# Reading the interface of a minibinder for ribonuclease M5

The starting design is a 92-residue minibinder that lays a four-stranded sheet against ribonuclease M5 from Bacillota.

Target sequence: MDNDTNLRIIIVEGRTDKEKLRLVLDEPVEIICTNGTLSDERLEELLAYLEDKEAYLLVDADSSGAKLRKMFNREFPRIHHLYTQKMYREVAATPAEYLAQILAKAHFAVKDMPPPPV

Starting design: MTAKEIIEELEKIFEEKGIEIQSIVYVEEDDEIIIDMYEYITEEQYDIVKKIIEEIIEELKELAEEIDADFEEFVDIGENEANLMASIDLNQ

A model of the two together, with the target as the first chain:
Amino acid sequence: MDNDTNLRIIIVEGRTDKEKLRLVLDEPVEIICTNGTLSDERLEELLAYLEDKEAYLLVDADSSGAKLRKMFNREFPRIHHLYTQKMYREVAATPAEYLAQILAKAHFAVKDMPPPPV
Amino acid sequence: MTAKEIIEELEKIFEEKGIEIQSIVYVEEDDEIIIDMYEYITEEQYDIVKKIIEEIIEELKELAEEIDADFEEFVDIGENEANLMASIDLNQ
Repeated sequence: MDNDTNLRIIIVEGRTDKEKLRLVLDEPVEIICTNGTLSDERLEELLAYLEDKEAYLLVDADSSGAKLRKMFNREFPRIHHLYTQKMYREVAATPAEYLAQILAKAHFAVKDMPPPPV
Repeated sequence: MTAKEIIEELEKIFEEKGIEIQSIVYVEEDDEIIIDMYEYITEEQYDIVKKIIEEIIEELKELAEEIDADFEEFVDIGENEANLMASIDLNQ
């Protein structure tokens, strides 16, 4: 297996977030959904998988997202945090153009997005 | 102090240092406030931002001690970015 082409990983909370990222990204990226509460077993498996990966966390600006960020800072401190703008508390509610800007700042290739209608 | 009053004090600390808060959340089930700062920085900004973050951490520790709360922080200052997460646990 070609480990030099290991995909960068973006961790999101749900499938809707994952689908939205795929509309915006213009390179292969592995997207992992936490899908609700992480049991100790699921968390251990995820952390083991992430050990040799470059991973980014993009989650909602609510209690669930904050707890995930805190947990990752403790258990996987090399994780990179991505943030939506404050007025878009949810990833899924973030317009594609703004999501593209967030990803481009983190040096992901993104699709050319037209601005939303006025 | 209430969680609301503590959040207001936290916002003042960051504002006075000129640092934008990325996320501040009261986690009711844990009686805990979690605050995040994240900025892209340049090489020229590294030393200045590092000093500001250290000053913020000292003020956060003082606030936590004053209200008898547990304090935890994570700091990651790299070549192109700075991140601070602080957790103030109000549980008594």

The binder's Val25, Val27, Ile34, Phe74 and Met85 rest on and around a target helix, while its Glu29, Asp30, Glu32 and Glu72 form salt bridges with that helix's Lys67, Lys70 and Arg74. Nearby, binder Gln22, Asp36 and Tyr38 gather around target Tyr83.

Every structure here, and every gain, loss or tie, is computed rather than measured. Each variant is built on and compared with the baseline, the best design so far. Residues belong to the binder unless identified as the target's.

## 1. Met85Phe

Q: What happens when an aromatic ring replaces methionine on strand 4?

A: Predicted affinity rises, and this variant becomes the baseline. Met85 lies against target Lys70, whereas Phe85 reaches target Arg69 as well. The long stems of these basic residues offer a ring some nonpolar surface, which may outweigh the loss of Ser87's hydrogen bond to target Lys70.

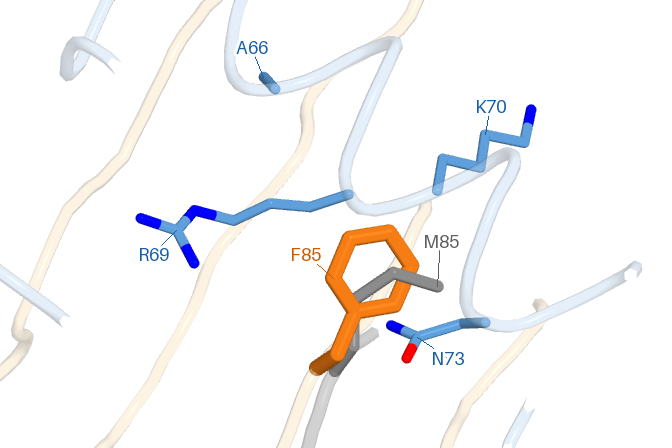
Met85Phe, with the old side chain in gray, the new one in orange, and target Ala66, Arg69, Lys70 and Asn73 in blue. Each close-up shows one of several predicted models, with close polar atoms joined by dashes; a bond that most other predictions lack is treated as absent in the text.

## 2. Gln22Tyr

Q: How does tyrosine compare with glutamine on strand 1?

A: The variant ranks higher and is carried forward. Gln22 touches target Tyr83 and hydrogen-bonds to the backbone of target Thr84. Tyrosine preserves this, adds a hydrogen bond to Thr84 itself, and spreads onto target Ala61 and Lys86. A ring with a polar tip seems well suited to these loops, although contacts also shift elsewhere, including a new salt bridge from Asp36 to target Arg69.

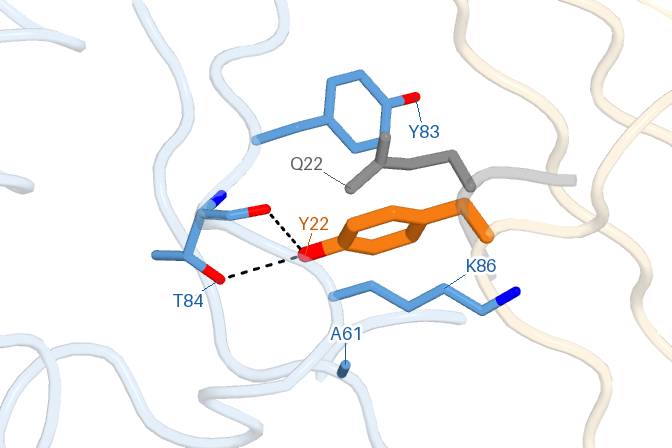
Gln22Tyr beside target Ala61, Tyr83, Thr84 and Lys86.

## 3. Tyr38His + Asn83Glu + Phe85Glu

Q: What comes of a histidine on strand 2 together with two glutamates on strand 4?

A: Predicted affinity rises, and all three replacements join the baseline. Like the phenylalanine, Glu85 lies along target Lys70, but it trades contact with target Arg69 for a hydrogen bond to target Asn73 and a salt bridge with target Arg74. Position 83 exchanges a hydrogen bond to target Tyr83 for packing against target His81 and Tyr83, and His38 stays against that same tyrosine.

Elsewhere, Glu72 and Ser87 gain polar links to target Lys70, while Asp36 lets go of target Arg69 and Tyr83. Extra negative charge plausibly suits the basic helix, but this variant alone cannot divide the credit.

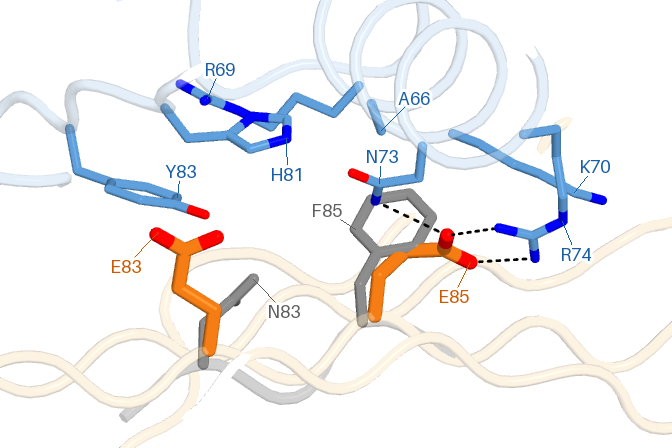
Phe85Glu and Asn83Glu, with target residues including Lys70, Asn73, Arg74, His81 and Tyr83.

## 4. Leu10Ala

Q: Does trimming a leucine in helix 1 matter?

A: The ranking is about the same, so the baseline stays. Neither leucine nor alanine makes lasting contact with the target here, which probably explains the indifference.

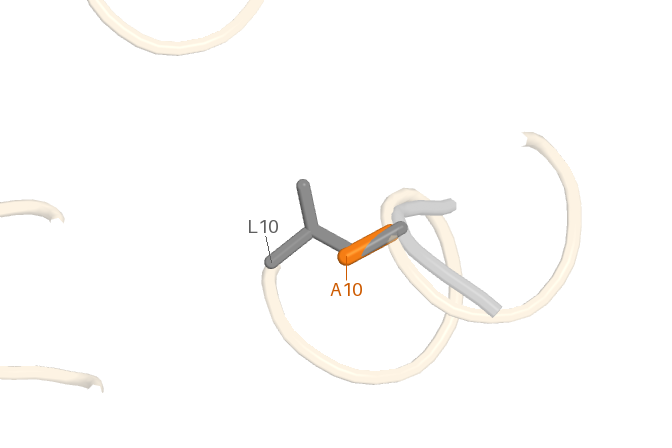
Leu10Ala, with no target residue near enough to be drawn.

## 5. Tyr22Asn

Q: What does a short amide do at position 22 on strand 1?

A: Predicted affinity falls, and Tyr22 is kept. Asparagine still touches target Tyr83, but gives up the packing against target Ala61 and Thr84 and the hydrogen bonds to the latter. It appears too short to span the site.

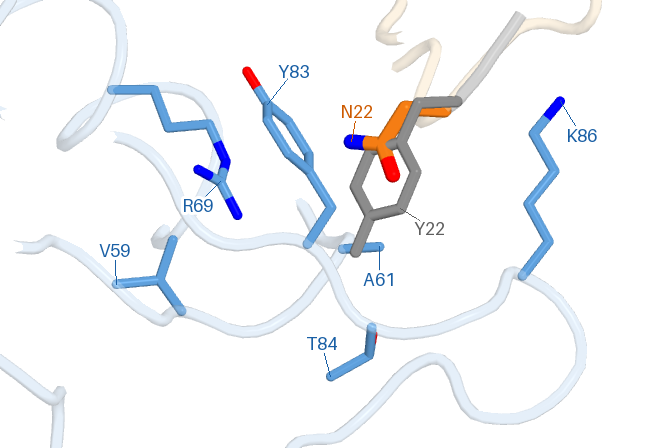
Tyr22Asn among target residues including Ala61, Tyr83, Thr84 and Lys86.

## 6. Val25Asn + Tyr26His + Glu72Gln

Q: How do two polar replacements on strand 1 combine with removing a charge from strand 3?

A: Predicted affinity holds about level, and none is adopted. Asn25 meets target Asp62 and Ser63 as valine does, and either residue at 26 only grazes target Ser63. Gln72 loses the salt bridges to target Lys70 and Arg74, and Glu85 loses its own to that arginine. These bridges may contribute little, or the replacements may offset one another.

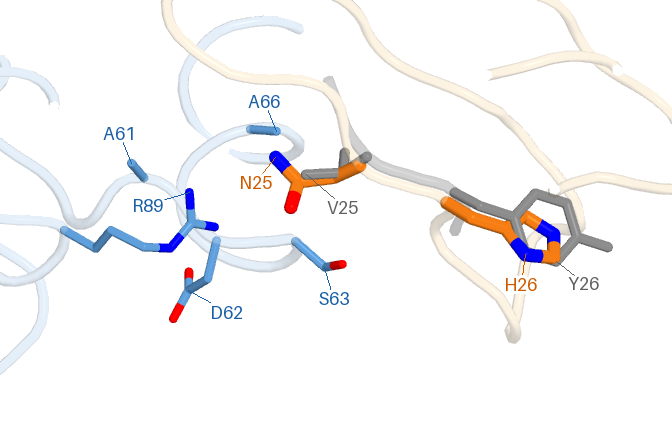
Val25Asn and Tyr26His near target Ala61, Asp62, Ser63, Ala66 and Arg89.

## 7. His38Trp

Q: What follows from a larger ring on strand 2?

A: This variant ranks lower, so His38 remains. Histidine and tryptophan both lean on target Tyr83, and the contacts do not explain the drop. The extra bulk may simply be awkward to accommodate.

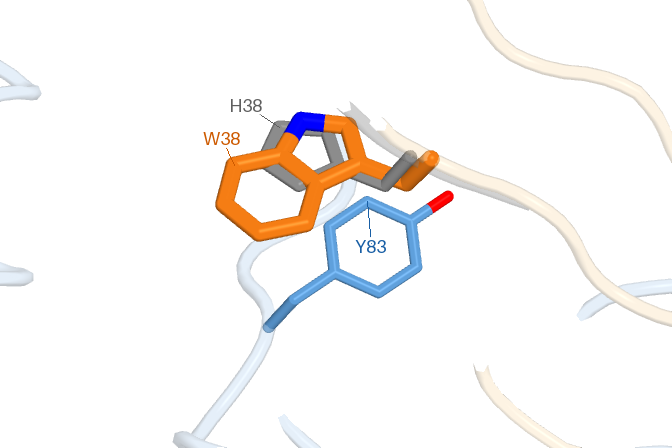
His38Trp next to target Tyr83.

## 8. Val25Asn

Q: What does the asparagine at position 25 do on its own?

A: The rank hardly moves, and the baseline keeps valine. Asparagine maintains the contacts with target Asp62 and Ser63 and adds a hydrogen bond to that serine's backbone. A polar group must shed water to form such a bond, which may cancel the benefit.

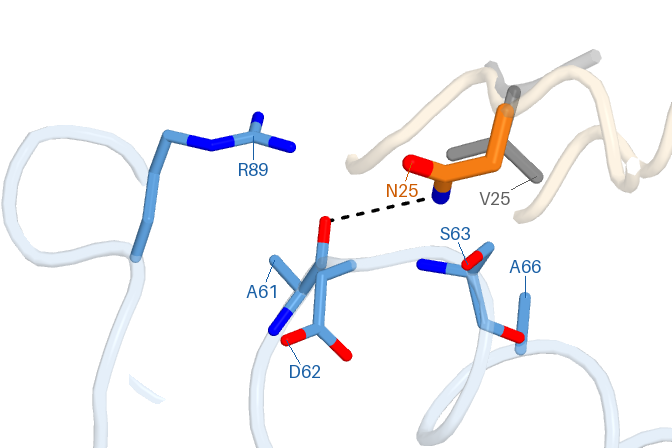
Val25Asn with target Ala61, Asp62, Ser63, Ala66 and Arg89.

## 9. Glu83Phe

Q: How does phenylalanine fare on strand 4, opposite the target's histidine and tyrosine rings?

A: Predicted affinity falls, and the replacement is dropped. Glu83 nestles against target His81 and Tyr83, whereas phenylalanine only brushes them and target Asn73. A rigid ring apparently cannot settle where the flexible glutamate does.

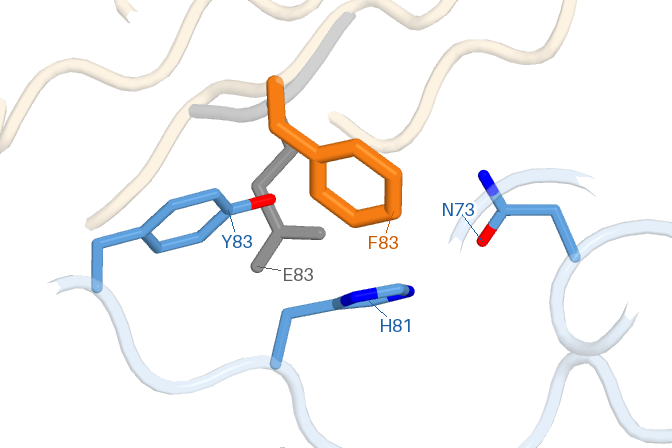
Glu83Phe facing target Asn73, His81 and Tyr83.

## 10. Glu83Trp

Q: And what about tryptophan at the same position?

A: It ranks far lower, leaving Glu83 in place. Tryptophan contacts target Asn73 and His81 but leaves target Tyr83. Despite some new contacts elsewhere, Ile21 loses its backbone hydrogen bond to target Lys86, Glu72 its salt bridge to target Lys70, and Phe74 its contact with target Pro77. Such scattered changes suggest that the large ring shifts how the binder sits.

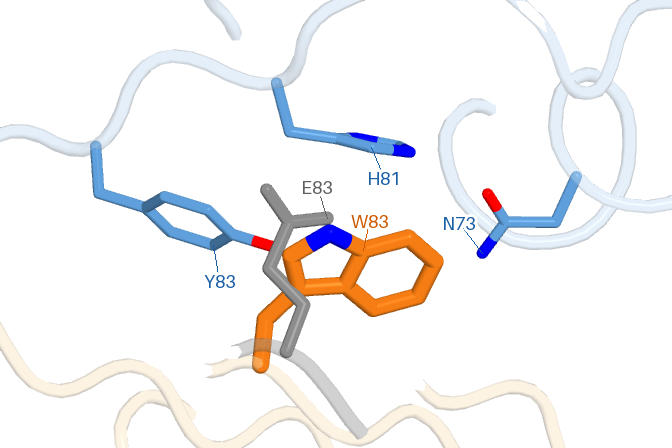
Glu83Trp alongside target Asn73, His81 and Tyr83.

## 11. His38Asn

Q: What if position 38 on strand 2 carries a small amide?

A: Predicted affinity is essentially unchanged, and the baseline stands. Asparagine touches target Tyr83 just as histidine does. Taken with the tryptophan result, this suggests that modest size matters more here than having a ring.

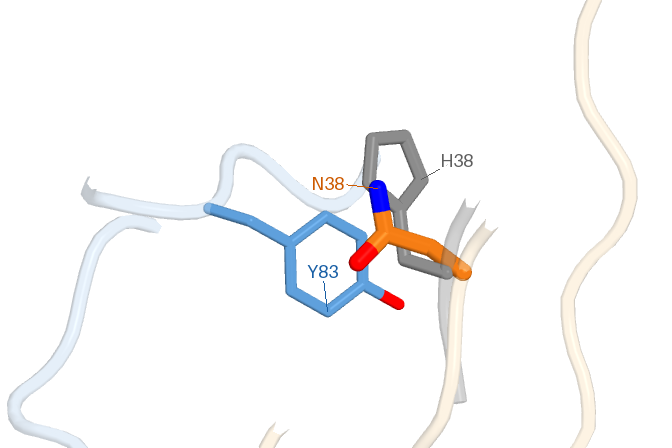
His38Asn beside target Tyr83.

## 12. Glu20Trp + Ile21Asn + Glu85Tyr

Q: What is the effect of changing two loop residues while putting tyrosine on strand 4?

A: Predicted affinity falls steeply, and the variant is set aside. In the baseline, Glu20's charge and Ile21's backbone engage target Lys86, while Glu85 meets target Lys70, Asn73 and Arg74. The variant cannot be placed reliably on the target, so its contacts are unknown. Removing acids from separate basic patches may be responsible, but no single replacement can be blamed.

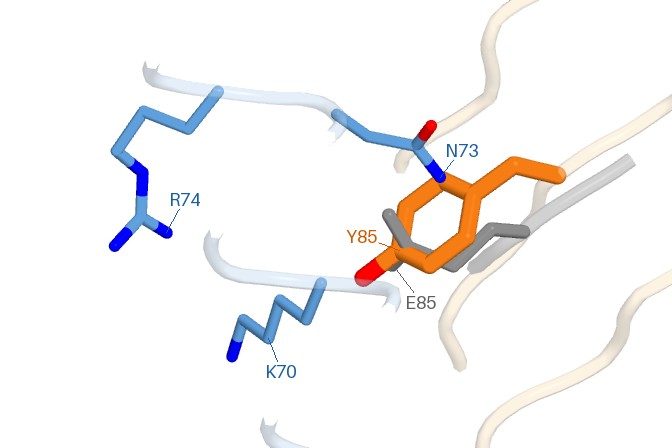
Glu85Tyr with target Lys70, Asn73 and Arg74.

## 13. Glu29Trp + Glu32Trp + Phe74Ser

Q: How does the design respond to tryptophans in a loop and on strand 2, plus serine on strand 3?

A: It ranks lower, and the baseline is retained. Trp29 has no stable contact to replace the salt bridge with target Lys67. Trp32 lies against target Lys67 and Lys70 but cannot pair with the latter's charge as glutamate does. Ser74 still meets target Asn73 but no longer reaches target Pro77.

Glu83 also parts from target His81, and Glu85 loses its bridge to target Arg74. Lost charge pairing and lost packing could both contribute.

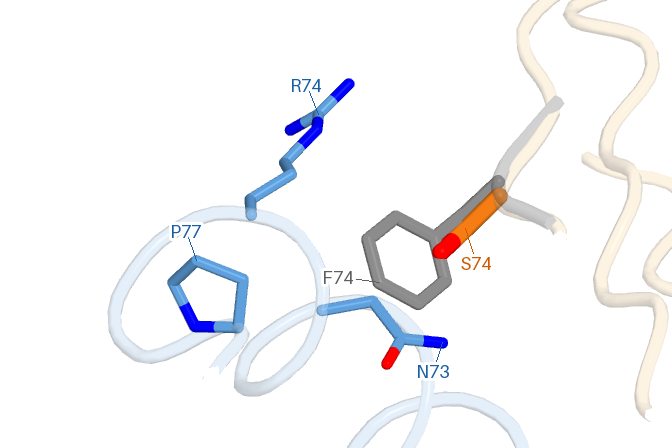
Phe74Ser near target Asn73, Arg74 and Pro77.

## 14. Glu85Phe

Q: What happens when phenylalanine returns to position 85?

A: Predicted affinity falls, so Glu85 stays. The ring still rests on target Lys70 but cannot supply the hydrogen bond to target Asn73 or the salt bridge to target Arg74. Glu72 and Ser87 also lose their polar links to target Lys70, and Glu83 slips off target Tyr83.

Phenylalanine outranks methionine in the starting design, yet trails glutamate in this baseline. Packing seems useful here, and packing with matched polar chemistry more so.

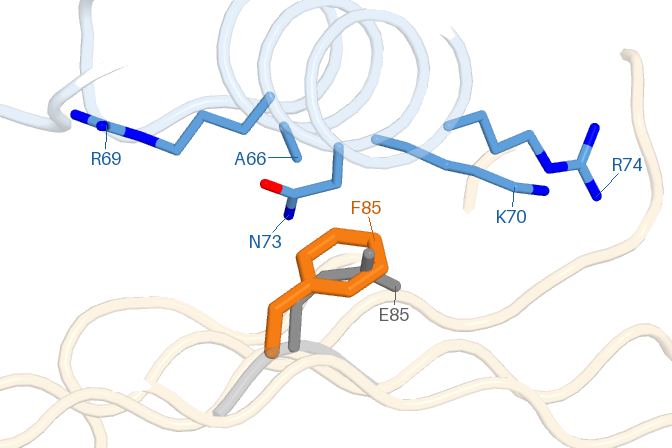
Glu85Phe opposite target Ala66, Arg69, Lys70, Asn73 and Arg74.

## 15. Tyr22Gln

Q: How does the original glutamine at position 22 perform in the current baseline?

A: The variant ranks lower and is not kept. Glutamine retains the contact with target Tyr83 and the hydrogen bond to the backbone of target Thr84, but loses the rest of tyrosine's hold on target Thr84 and Ala61. Glu83 also leaves target Tyr83. New contacts from Tyr26 and Val27 to target Ser63 apparently do not compensate.

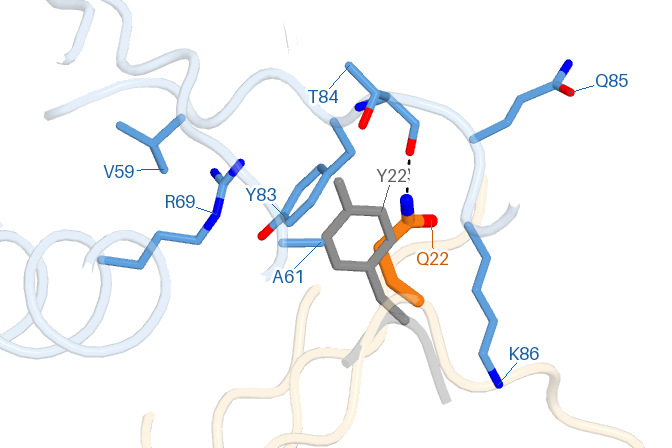
Tyr22Gln with target residues including Ala61, Tyr83, Thr84 and Lys86.

## 16. Glu73Asp

Q: Does shortening an acidic side chain on strand 3 make a difference?

A: Predicted affinity stays much the same, as does the choice of baseline. Glu73 only skims target Arg74, and aspartate makes no persistent contact, so there is probably little to lose.

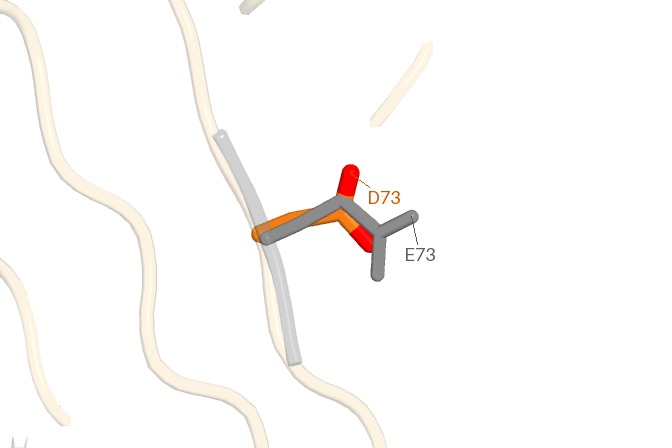
Glu73Asp, with no target residue close enough to appear.

## 17. Tyr40Trp

Q: What results from exchanging one aromatic residue for another on strand 2?

A: The two designs rank about equally, and Tyr40 is retained. Either ring lies against target Lys105, and the larger one finds no additional partner.

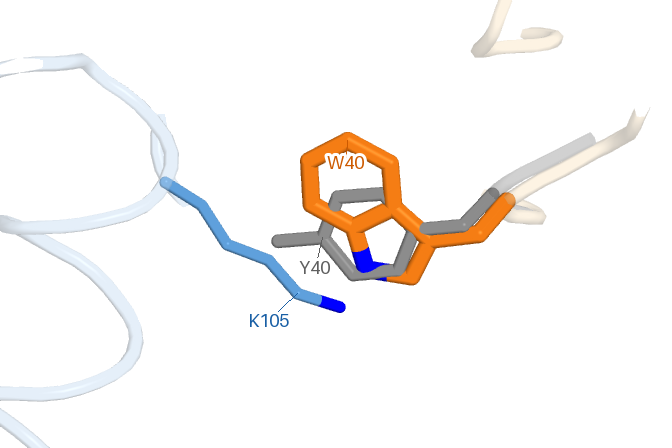
Tyr40Trp next to target Lys105.

## 18. Ile21Asp + Asp30Tyr + Glu85Trp

Q: What if one loop gains an acid, another swaps an acid for tyrosine, and strand 4 takes a tryptophan?

A: The variant ranks far lower, and none of it is carried forward. In the baseline, Ile21's backbone bonds to target Lys86, Asp30 pairs with target Lys67, and Glu85 pairs with target Arg74. No trustworthy arrangement of the new complex emerges to compare with this. Losing acids that face the basic helix is a plausible cause, though the three effects cannot be separated.

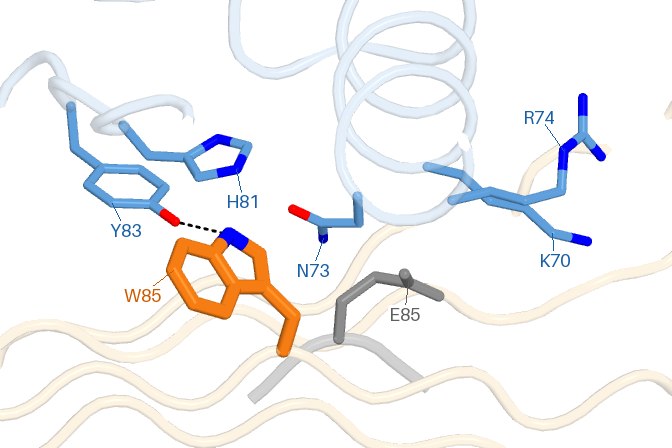
Glu85Trp with target Lys70, Asn73, Arg74, His81 and Tyr83.

## What this target wants from a binder

The best design overall is variant 3, which differs from the start by Gln22Tyr + Tyr38His + Asn83Glu + Met85Glu. It ranks far higher than the starting design, and its interface is predicted with confidence.

Final design: MTAKEIIEELEKIFEEKGIEIYSIVYVEEDDEIIIDMHEYITEEQYDIVKKIIEEIIEELKELAEEIDADFEEFVDIGENEAELEASIDLNQ

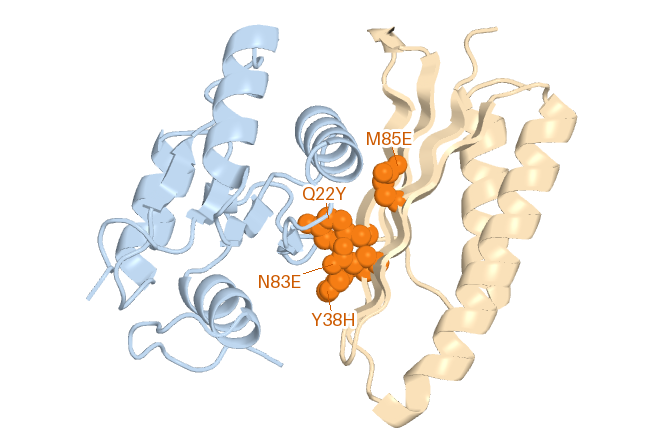
The whole final complex, with the target in pale blue, the binder in pale orange, and side chains that differ from the start as orange spheres.

Against the target's basic helix, the predictions favor acidic side chains with nonpolar support. The clearest case is Glu85, which combines packing, hydrogen bonding and charge pairing across target Lys70, Asn73 and Arg74. Glu29, Asp30 and Glu32 meet target Lys67 and Lys70, while Val27, Ile34 and Phe74 provide packing, though none of these is tested alone. Not every salt bridge looks essential, since a variant lacking Glu72 holds its rank.

Around target Tyr83, the predictions favor a close match of shape. Position 22 does best with tyrosine, which both packs and hydrogen-bonds more extensively than either amide. Binder position 83 prefers glutamate to phenylalanine and especially to tryptophan, and position 38 takes histidine or asparagine more readily than tryptophan. The replacements tried at positions 10, 25, 26, 40 and 73 make little difference.

The main thing to avoid is trading interface acids for large aromatic residues: predicted affinity falls in every variant that does so.